Researcher: The target is an MmpS family membrane protein from Mycobacteriaceae, possibly just one domain of it: MAAVGLVVISSGGDDDRYDSHRTVVTYSVTGAAESVELVYQSADGEVHVQTVPLPWGETVTLEGEDAYFEVSAQTTDGSDQELACRVITYGTTLVEDRTVGGSVSCDGRVNGQ

The starting design is a 63-residue minibinder: PSPRAEILILLLRIVSRMPNVDPERIRRIVRSVLERASDDEFRSVEFLGRAVIRRLERKMEQQ

This is the structural model for those sequences.
Amino acid sequence: MAAVGLVVISSGGDDDRYDSHRTVVTYSVTGAAESVELVYQSADGEVHVQTVPLPWGETVTLEGEDAYFEVSAQTTDGSDQELACRVITYGTTLVEDRTVGGSVSCDGRVNGQ
Amino acid sequence: PSPRAEILILLLRIVSRMPNVDPERIRRIVRSVLERASDDEFRSVEFLGRAVIRRLERKMEQQ
Repeated sequence: MAAVGLVVISSGGDDDRYDSHRTVVTYSVTGAAESVELVYQSADGEVHVQTVPLPWGETVTLEGEDAYFEVSAQTTDGSDQELACRVITYGTTLVEDRTVGGSVSCDGRVNGQ
Repeated sequence: PSPRAEILILLLRIVSRMPNVDPERIRRIVRSVLERASDDEFRSVEFLGRAVIRRLERKMEQQ
């Protein structure tokens, strides 16, 4: 059941002339599995559910003063393979995790750690 | 995706984007979806359910 296609609503630059806090983050998922089902959040709280090959990475622009980020992944076949995730902004790793249970999650807030 | 996975995807969007989400109602919905999952969809539904709960927990930390 993990073969969910991408449901993405791309929005052009809607403006808020007083609040333009933007943070560029890069999600990274690696591991021994050939592919994973993953969930990640992008701008405006858009949620993406995809099946992708590893290694996988995606750069998104988050909006808001203390933006929330999240990437979660699990193997497509239920195997307990090693997976690792990282979330990086401006060359700094915000969060990194590694598991051997076939599922991994990295989430947090840019300023709250 | 299964109907139950679709429900959890919508909940992820609600929790992620909308203010004033009632956390107890969301928890009840997640629980109900997981209880009804068939064996063949359970792993994916559980994965998505954990994501919904994690995101809800992060929103509550803002209070």

Where does it sit?

Modeller: On a face made mostly of strands. Binder helix 3 runs from target Glu37, Val39 and Gln74 towards Glu70, Tyr68 and Asp107, while helix 1 lies along target Val47, Val49 and the loop at Asp44. All structures and changes in binding here come from computation, not measurement.

Researcher: What does mutating the binder with F47V/R55A do?

Modeller: The variant ranks far lower, with no reliable placement on the target. Both mutations shorten helix 3 side chains. Phe47 normally covers target Glu37 to Val39 and Ser72 to Gln74, while Arg55 hydrogen-bonds to target Gln41 and forms a salt bridge with Glu70. Either loss could be responsible.

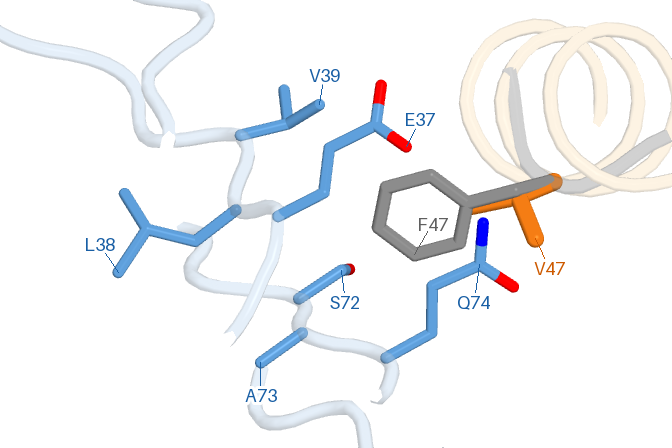
F47V overlaid on the earlier pose near target Val39, Ser72 and Gln74, with the old side chain gray, the new orange and target residues blue. In every panel, a dashed line is a polar contact in that particular model; the text goes by what most predictions agree on, which may be fewer bonds.

Researcher: And I14L/S44F?

Modeller: This ranks higher and becomes the working design. Position 14, in helix 1, makes no lasting target contact. In helix 3, Ser44's hydrogen bond to target Glu37 gives way to a ring resting against Glu37 and Val49. The added nonpolar contact plausibly outweighs binder Arg55 losing its bonds to target Gln41 and Glu70, though neither mutation is tested alone.

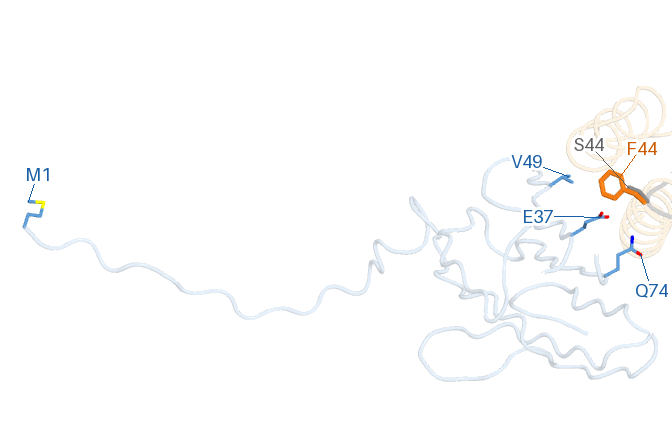
S44F beside target Glu37, Val49 and Gln74.

Researcher: What about S38G/A51S?

Modeller: It ranks much lower. In helix 3, Ala51 only grazes target Glu70, whereas serine hydrogen-bonds to it, and binder Arg55 recovers its bonds. Those gains don't explain the drop. Binder position 38 is in a loop off the interface, where glycine might loosen the fold.

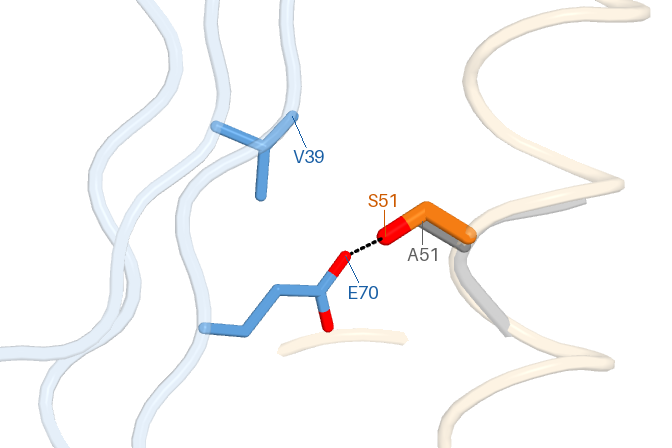
A51S beside target Val39 and Glu70.

Researcher: How does I9M/Q62M fare?

Modeller: Lower than the working design. Met9 in helix 1 rests against target Val49, as isoleucine does. At the end of helix 3, Met62 still touches target Arg109 but lacks glutamine's hydrogen bond to it, which may be the cost.

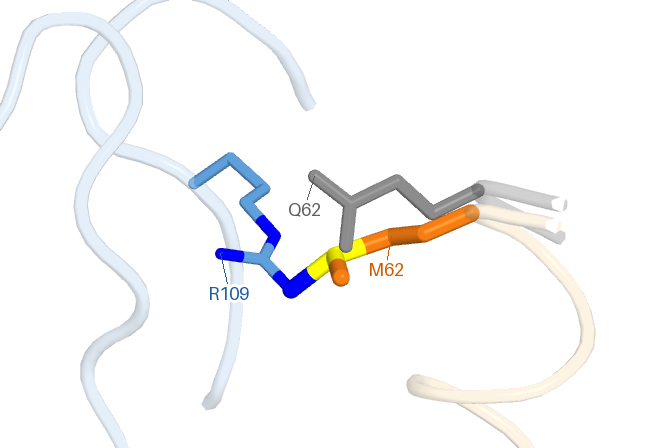
Q62M beside target Arg109.

Researcher: Take E6Q/S38G/A51S.

Modeller: That combination ranks far lower. Position 6, in helix 1, stays clear of the target, and binder Ser51 again bonds to target Glu70. The contacts offer no explanation, and with S38G and A51S still paired, their effects can't be separated.

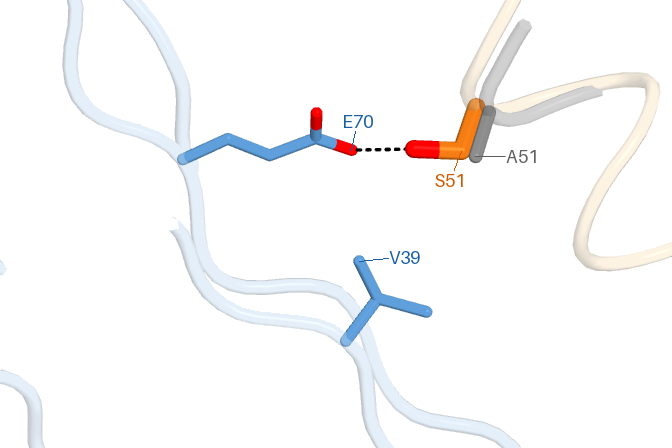
A51S with target Val39 and Glu70.

Researcher: What happens with R13Y/S16A/R31E?

Modeller: The variant ranks much lower, and its position on the target becomes uncertain. In the working design, Arg13 of helix 1 lies against target Val47 and hydrogen-bonds to its backbone, which a rigid tyrosine may not manage. Binder Ser16 only brushes the target, and Arg31 in helix 2 has no lasting contact.

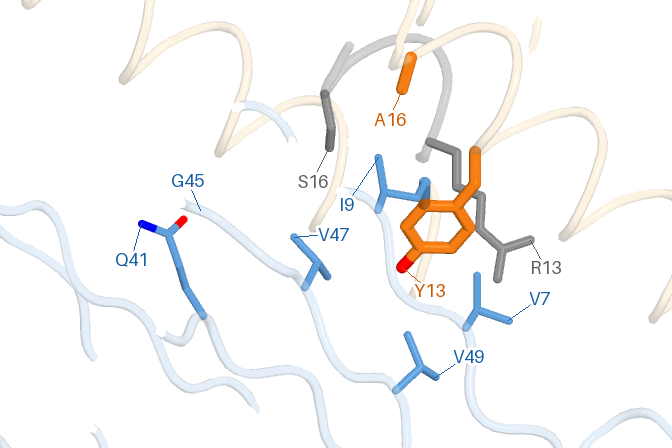
R13Y and S16A near target Gln41, Gly45, Val47 and Val49.

Researcher: And M18N/F42Y/A51S?

Modeller: It ranks higher, so these mutations join I14L/S44F in the working design. Neither loop position 18 nor position 42 in helix 3 engages the target. Binder Ser51 gives the carboxylate of target Glu70 a hydroxyl partner, binder Arg54 regains a hydrogen bond to target Ser105, and binder Arg55 meets target Gln41 and Val47. This polar network may help, though the credit could be shared. It also suggests S38G was the earlier liability.

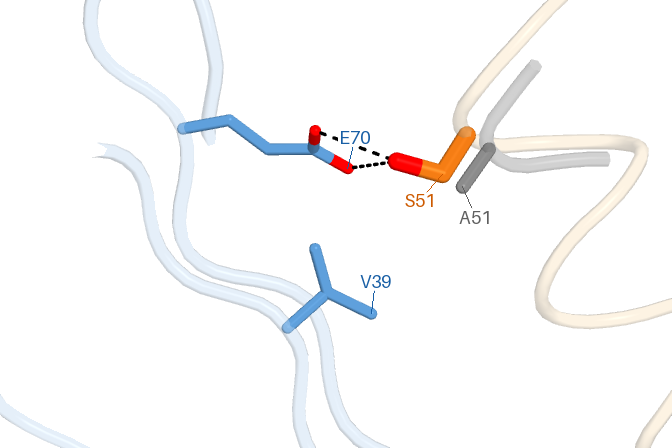
A51S next to target Glu70 and Val39.

Researcher: What does R13Y/V33I/E57R do?

Modeller: It ranks far lower, without a trustworthy pose. Val33 in helix 2 and Glu57 in helix 3 have no persistent target partners. Suspicion falls again on replacing Arg13, whose long side chain reaches the backbone of target Val47.

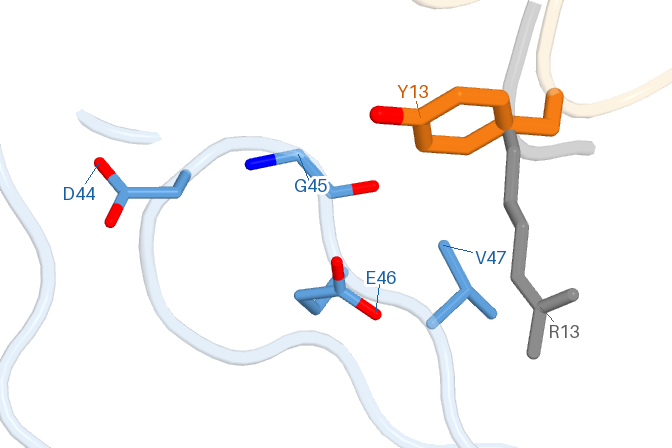
R13Y overlaid on the earlier pose near target Asp44, Gly45, Glu46 and Val47.

Researcher: How about P1Q/S16A/R31E?

Modeller: The ranking is lower. Binder Ser16 now hydrogen-bonds to target Gln41 and sits against Gly45, and alanine, lacking the hydroxyl, only skims them. Binder positions 1 and 31 stay off the interface, although binder Gln62 loses a bond to target Asp66. That a pose survives here adds to the case against R13Y.

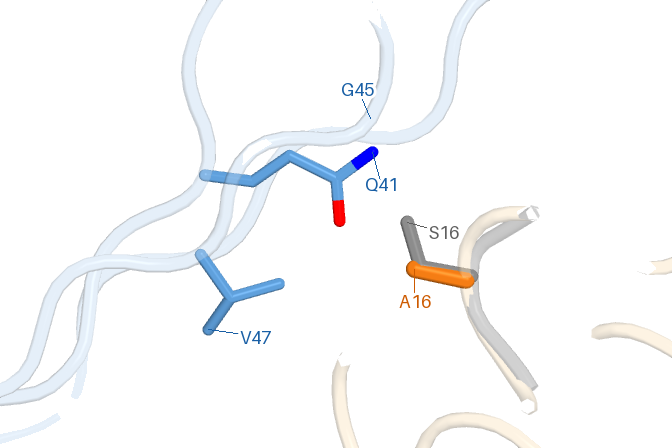
S16A beside target Gln41, Gly45 and Val47.

Researcher: And F44V/R55K?

Modeller: Much lower in rank. Binder Lys55 keeps arginine's bonds to target Gln41 and Glu70 but no longer reaches Val47. Binder Val44 hardly meets target Glu37 and loses Val49, and binder Arg43 and Ser51 also shed hydrogen bonds. Keeping the charge at 55 is not enough in this pairing, perhaps because the ring at 44 helps seat the helix.

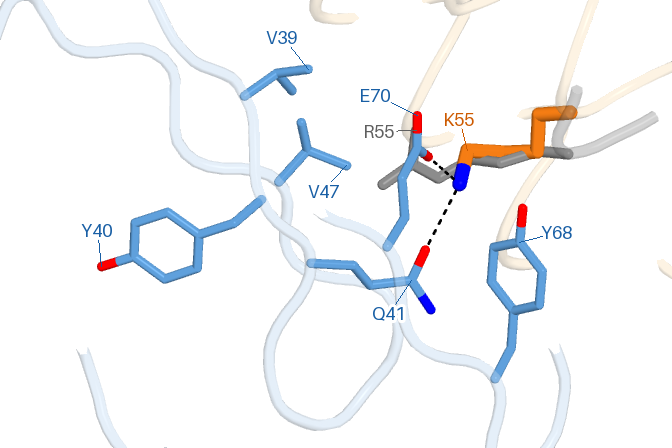
R55K among target Gln41, Val47, Tyr68 and Glu70.

Researcher: What comes of F47S/S51F/K59V?

Modeller: This variant ranks far lower and has no dependable pose. Along helix 3, it removes the ring covering target Val39 and puts a bulky ring where a hydroxyl bonds to target Glu70. Either could disturb the fit. Binder Lys59 has only a glancing contact with target Arg109 to lose.

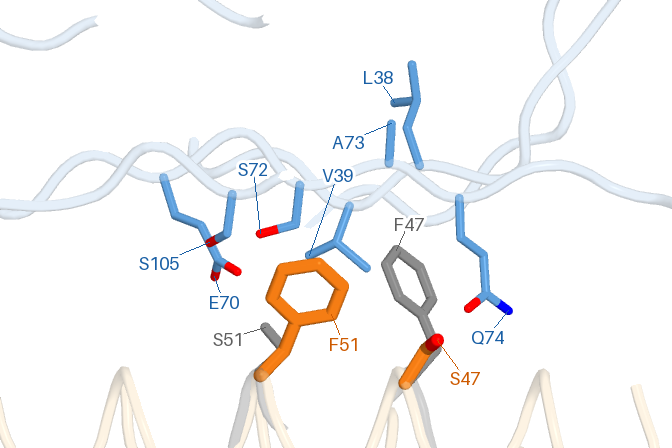
F47S and S51F overlaid on the earlier pose near target Val39, Glu70, Ser72 and Gln74.

Researcher: Consider L12Y/F47T/R55Y.

Modeller: Again the ranking is far lower, with the placement unresolved. Tyrosine enlarges binder Leu12, which leans on target Val47, and removes the charge that binder Arg55 offers target Glu70. Threonine is probably too small to cover Phe47's patch. The blame can't be apportioned.

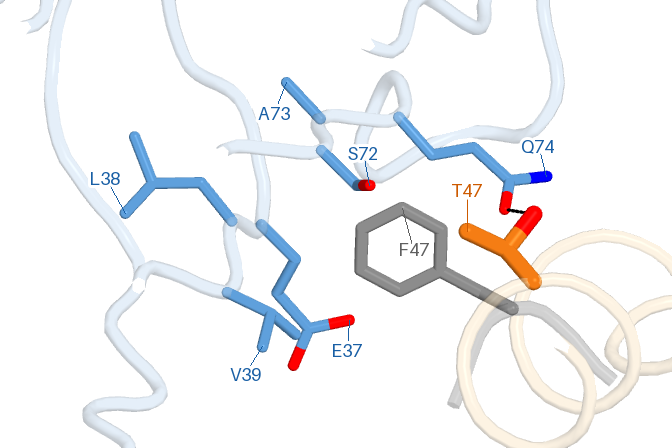
F47T near target Glu37, Val39, Ser72 and Gln74.

Researcher: What about R43K/F44W/F47L?

Modeller: It ranks lower, though it keeps a pose. Early in helix 3, Lys43 trades arginine's hydrogen bonds to target Gln74, Thr75 and Gly102 for one to the Gly78 backbone and a salt bridge with Asp80. Binder Leu47 holds target Ser72 to Gln74 but releases Glu37 to Val39. Binder Trp44 spreads onto target Leu38 and Gln74, perhaps partly compensating, while binder Arg55 loses its salt bridge.

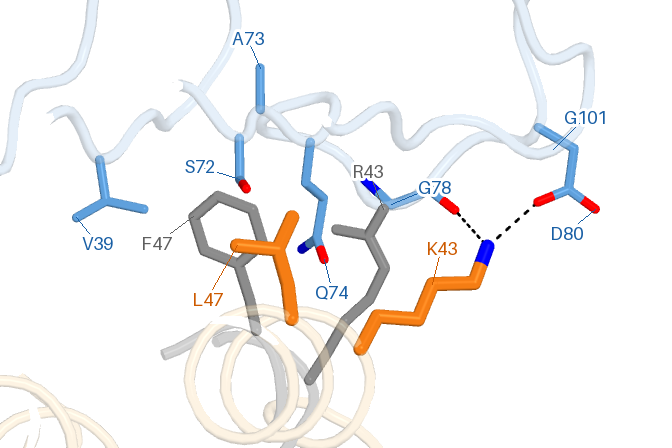
F47L and R43K near target Val39, Gln74, Gly78 and Asp80.

Researcher: And R17I/F47I/L48K?

Modeller: That ranks much lower, and no convincing pose emerges. In helix 1, Arg17 normally bonds to the backbone of target Asp44 and pairs with Glu46, which isoleucine's side chain cannot do. The variant also loses the ring at binder position 47 and puts a charge where binder Leu48 meets nonpolar target Val49. All three could hurt.

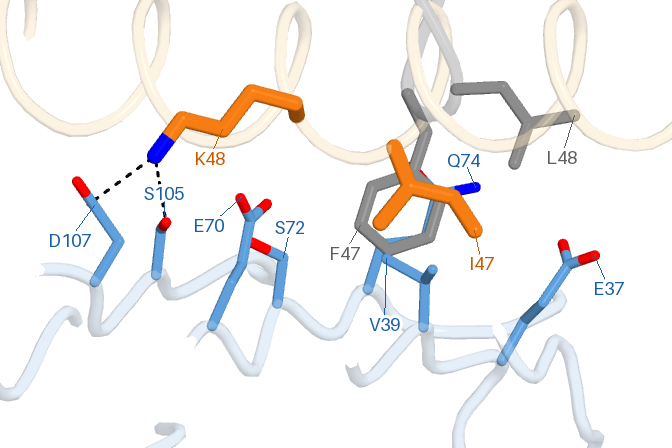
F47I and L48K near target Glu37, Val39, Ser72 and Gln74.

Researcher: How does P1Q/E6Q compare?

Modeller: It ranks about level, and the working design stays. Both binder positions lie off the interface. Binder Gln62 loses its hydrogen bond to target Asp66, so that bond seems dispensable.

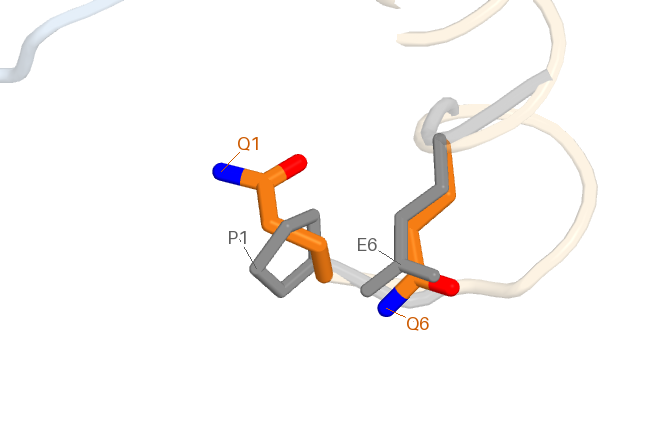
P1Q and E6Q, with no target residue close enough to draw.

Researcher: What does R43Y/R55F do?

Modeller: The variant ranks far lower. Binder Tyr43 keeps hydrogen bonds to target Gln74 and Thr75 but loses Gly102. Binder Phe55 lies against target Val39, Gln41, Val47 and Glu70 without arginine's hydrogen bond or salt bridge, and binder Ser51 and Arg54 lose hydrogen bonds too. A ring beside Glu70 seems a poor substitute for that polar network.

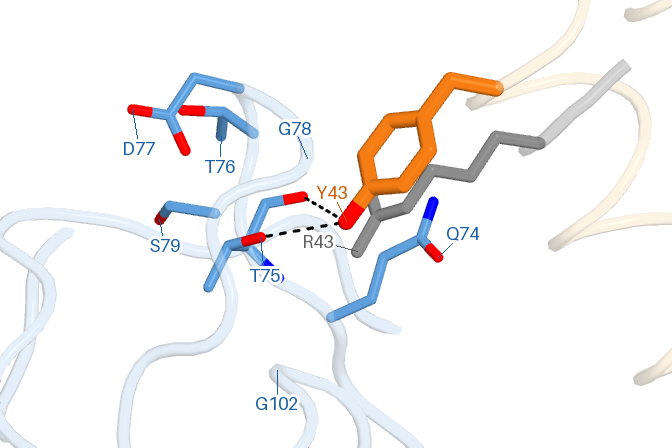
R43Y beside target Gln74, Thr75, Gly78 and Gly102.

Researcher: And R55L/R58Y?

Modeller: These mutations rank lower. Both helix 3 replacements touch target Tyr68, but the arginines' salt bridges to target Glu70 and Asp107 disappear. Binder Arg54 picks up Asp107, while binder Ser16 loses its bond to target Gln41. Removing positive charge from this acidic patch is a likely cause.

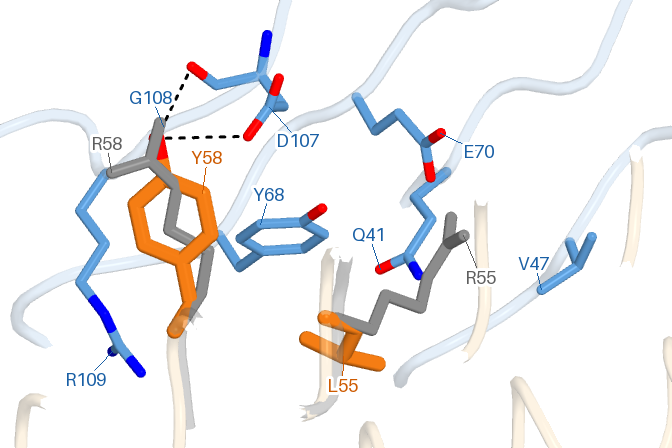
R55L and R58Y near target Tyr68, Glu70 and Asp107.

Researcher: What about R13D/F47Y?

Modeller: It ranks far lower, with no credible placement. Binder Asp13 is short and brings negative charge near acidic target Asp44 and Glu46. Binder Tyr47 keeps a ring but adds a hydroxyl that may not fit. Since every other variant replacing Arg13 also loses its pose, tyrosine can't be judged separately.

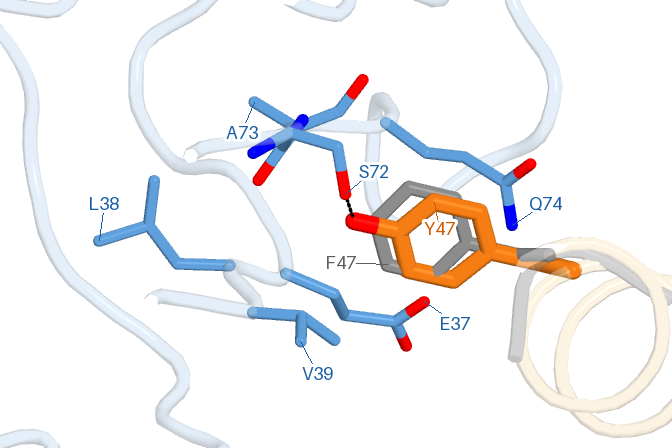
F47Y near target Glu37, Val39, Ser72 and Gln74.

Researcher: Which design is best overall?

Modeller: The one carrying I14L/M18N/F42Y/S44F/A51S. It ranks far higher than the start, and its interface is predicted with confidence. Its sequence is: PSPRAEILILLLRLVSRNPNVDPERIRRIVRSVLERASDDEYRFVEFLGRSVIRRLERKMEQQ

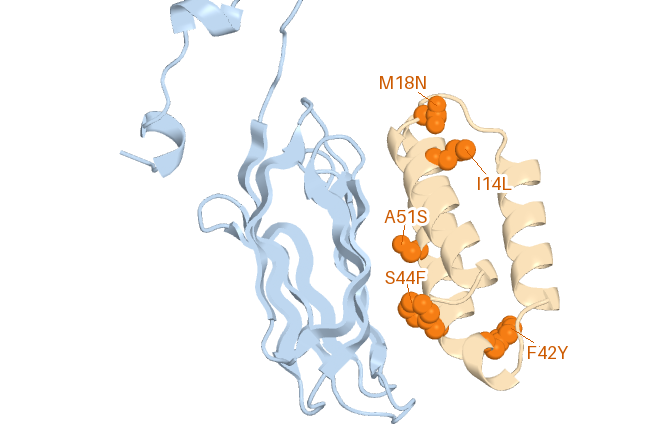
The final complex, with the target pale blue, the binder pale orange and side chains that differ from the start as orange spheres.

Researcher: So what does this target want from a binder?

Modeller: The predictions favor a nonpolar core with polar contacts around it. On the binder, that means Phe47 across the strands bearing target Val39 and Ser72, Phe44 and Leu48 against target Val49, and Ile9 and Leu12 along target Val49 and Val47.

Around that core, they favor binder Ser51, Arg54 and Arg55 at target Glu70, binder Arg58 at target Asp107, and binder Arg43 at the target's Thr75 backbone. Helix 1 fares best with Arg13 bonding to the backbone of target Val47, Ser16 to target Gln41 and Arg17 to target Glu46.

They disfavor shrinking the binder's rings at 44 and 47, replacing its interface arginines, and probably glycine at loop position 38. Because the mutations always come in groups, these preferences are inferences, best supported where they recur, at binder positions 13, 47 and 55.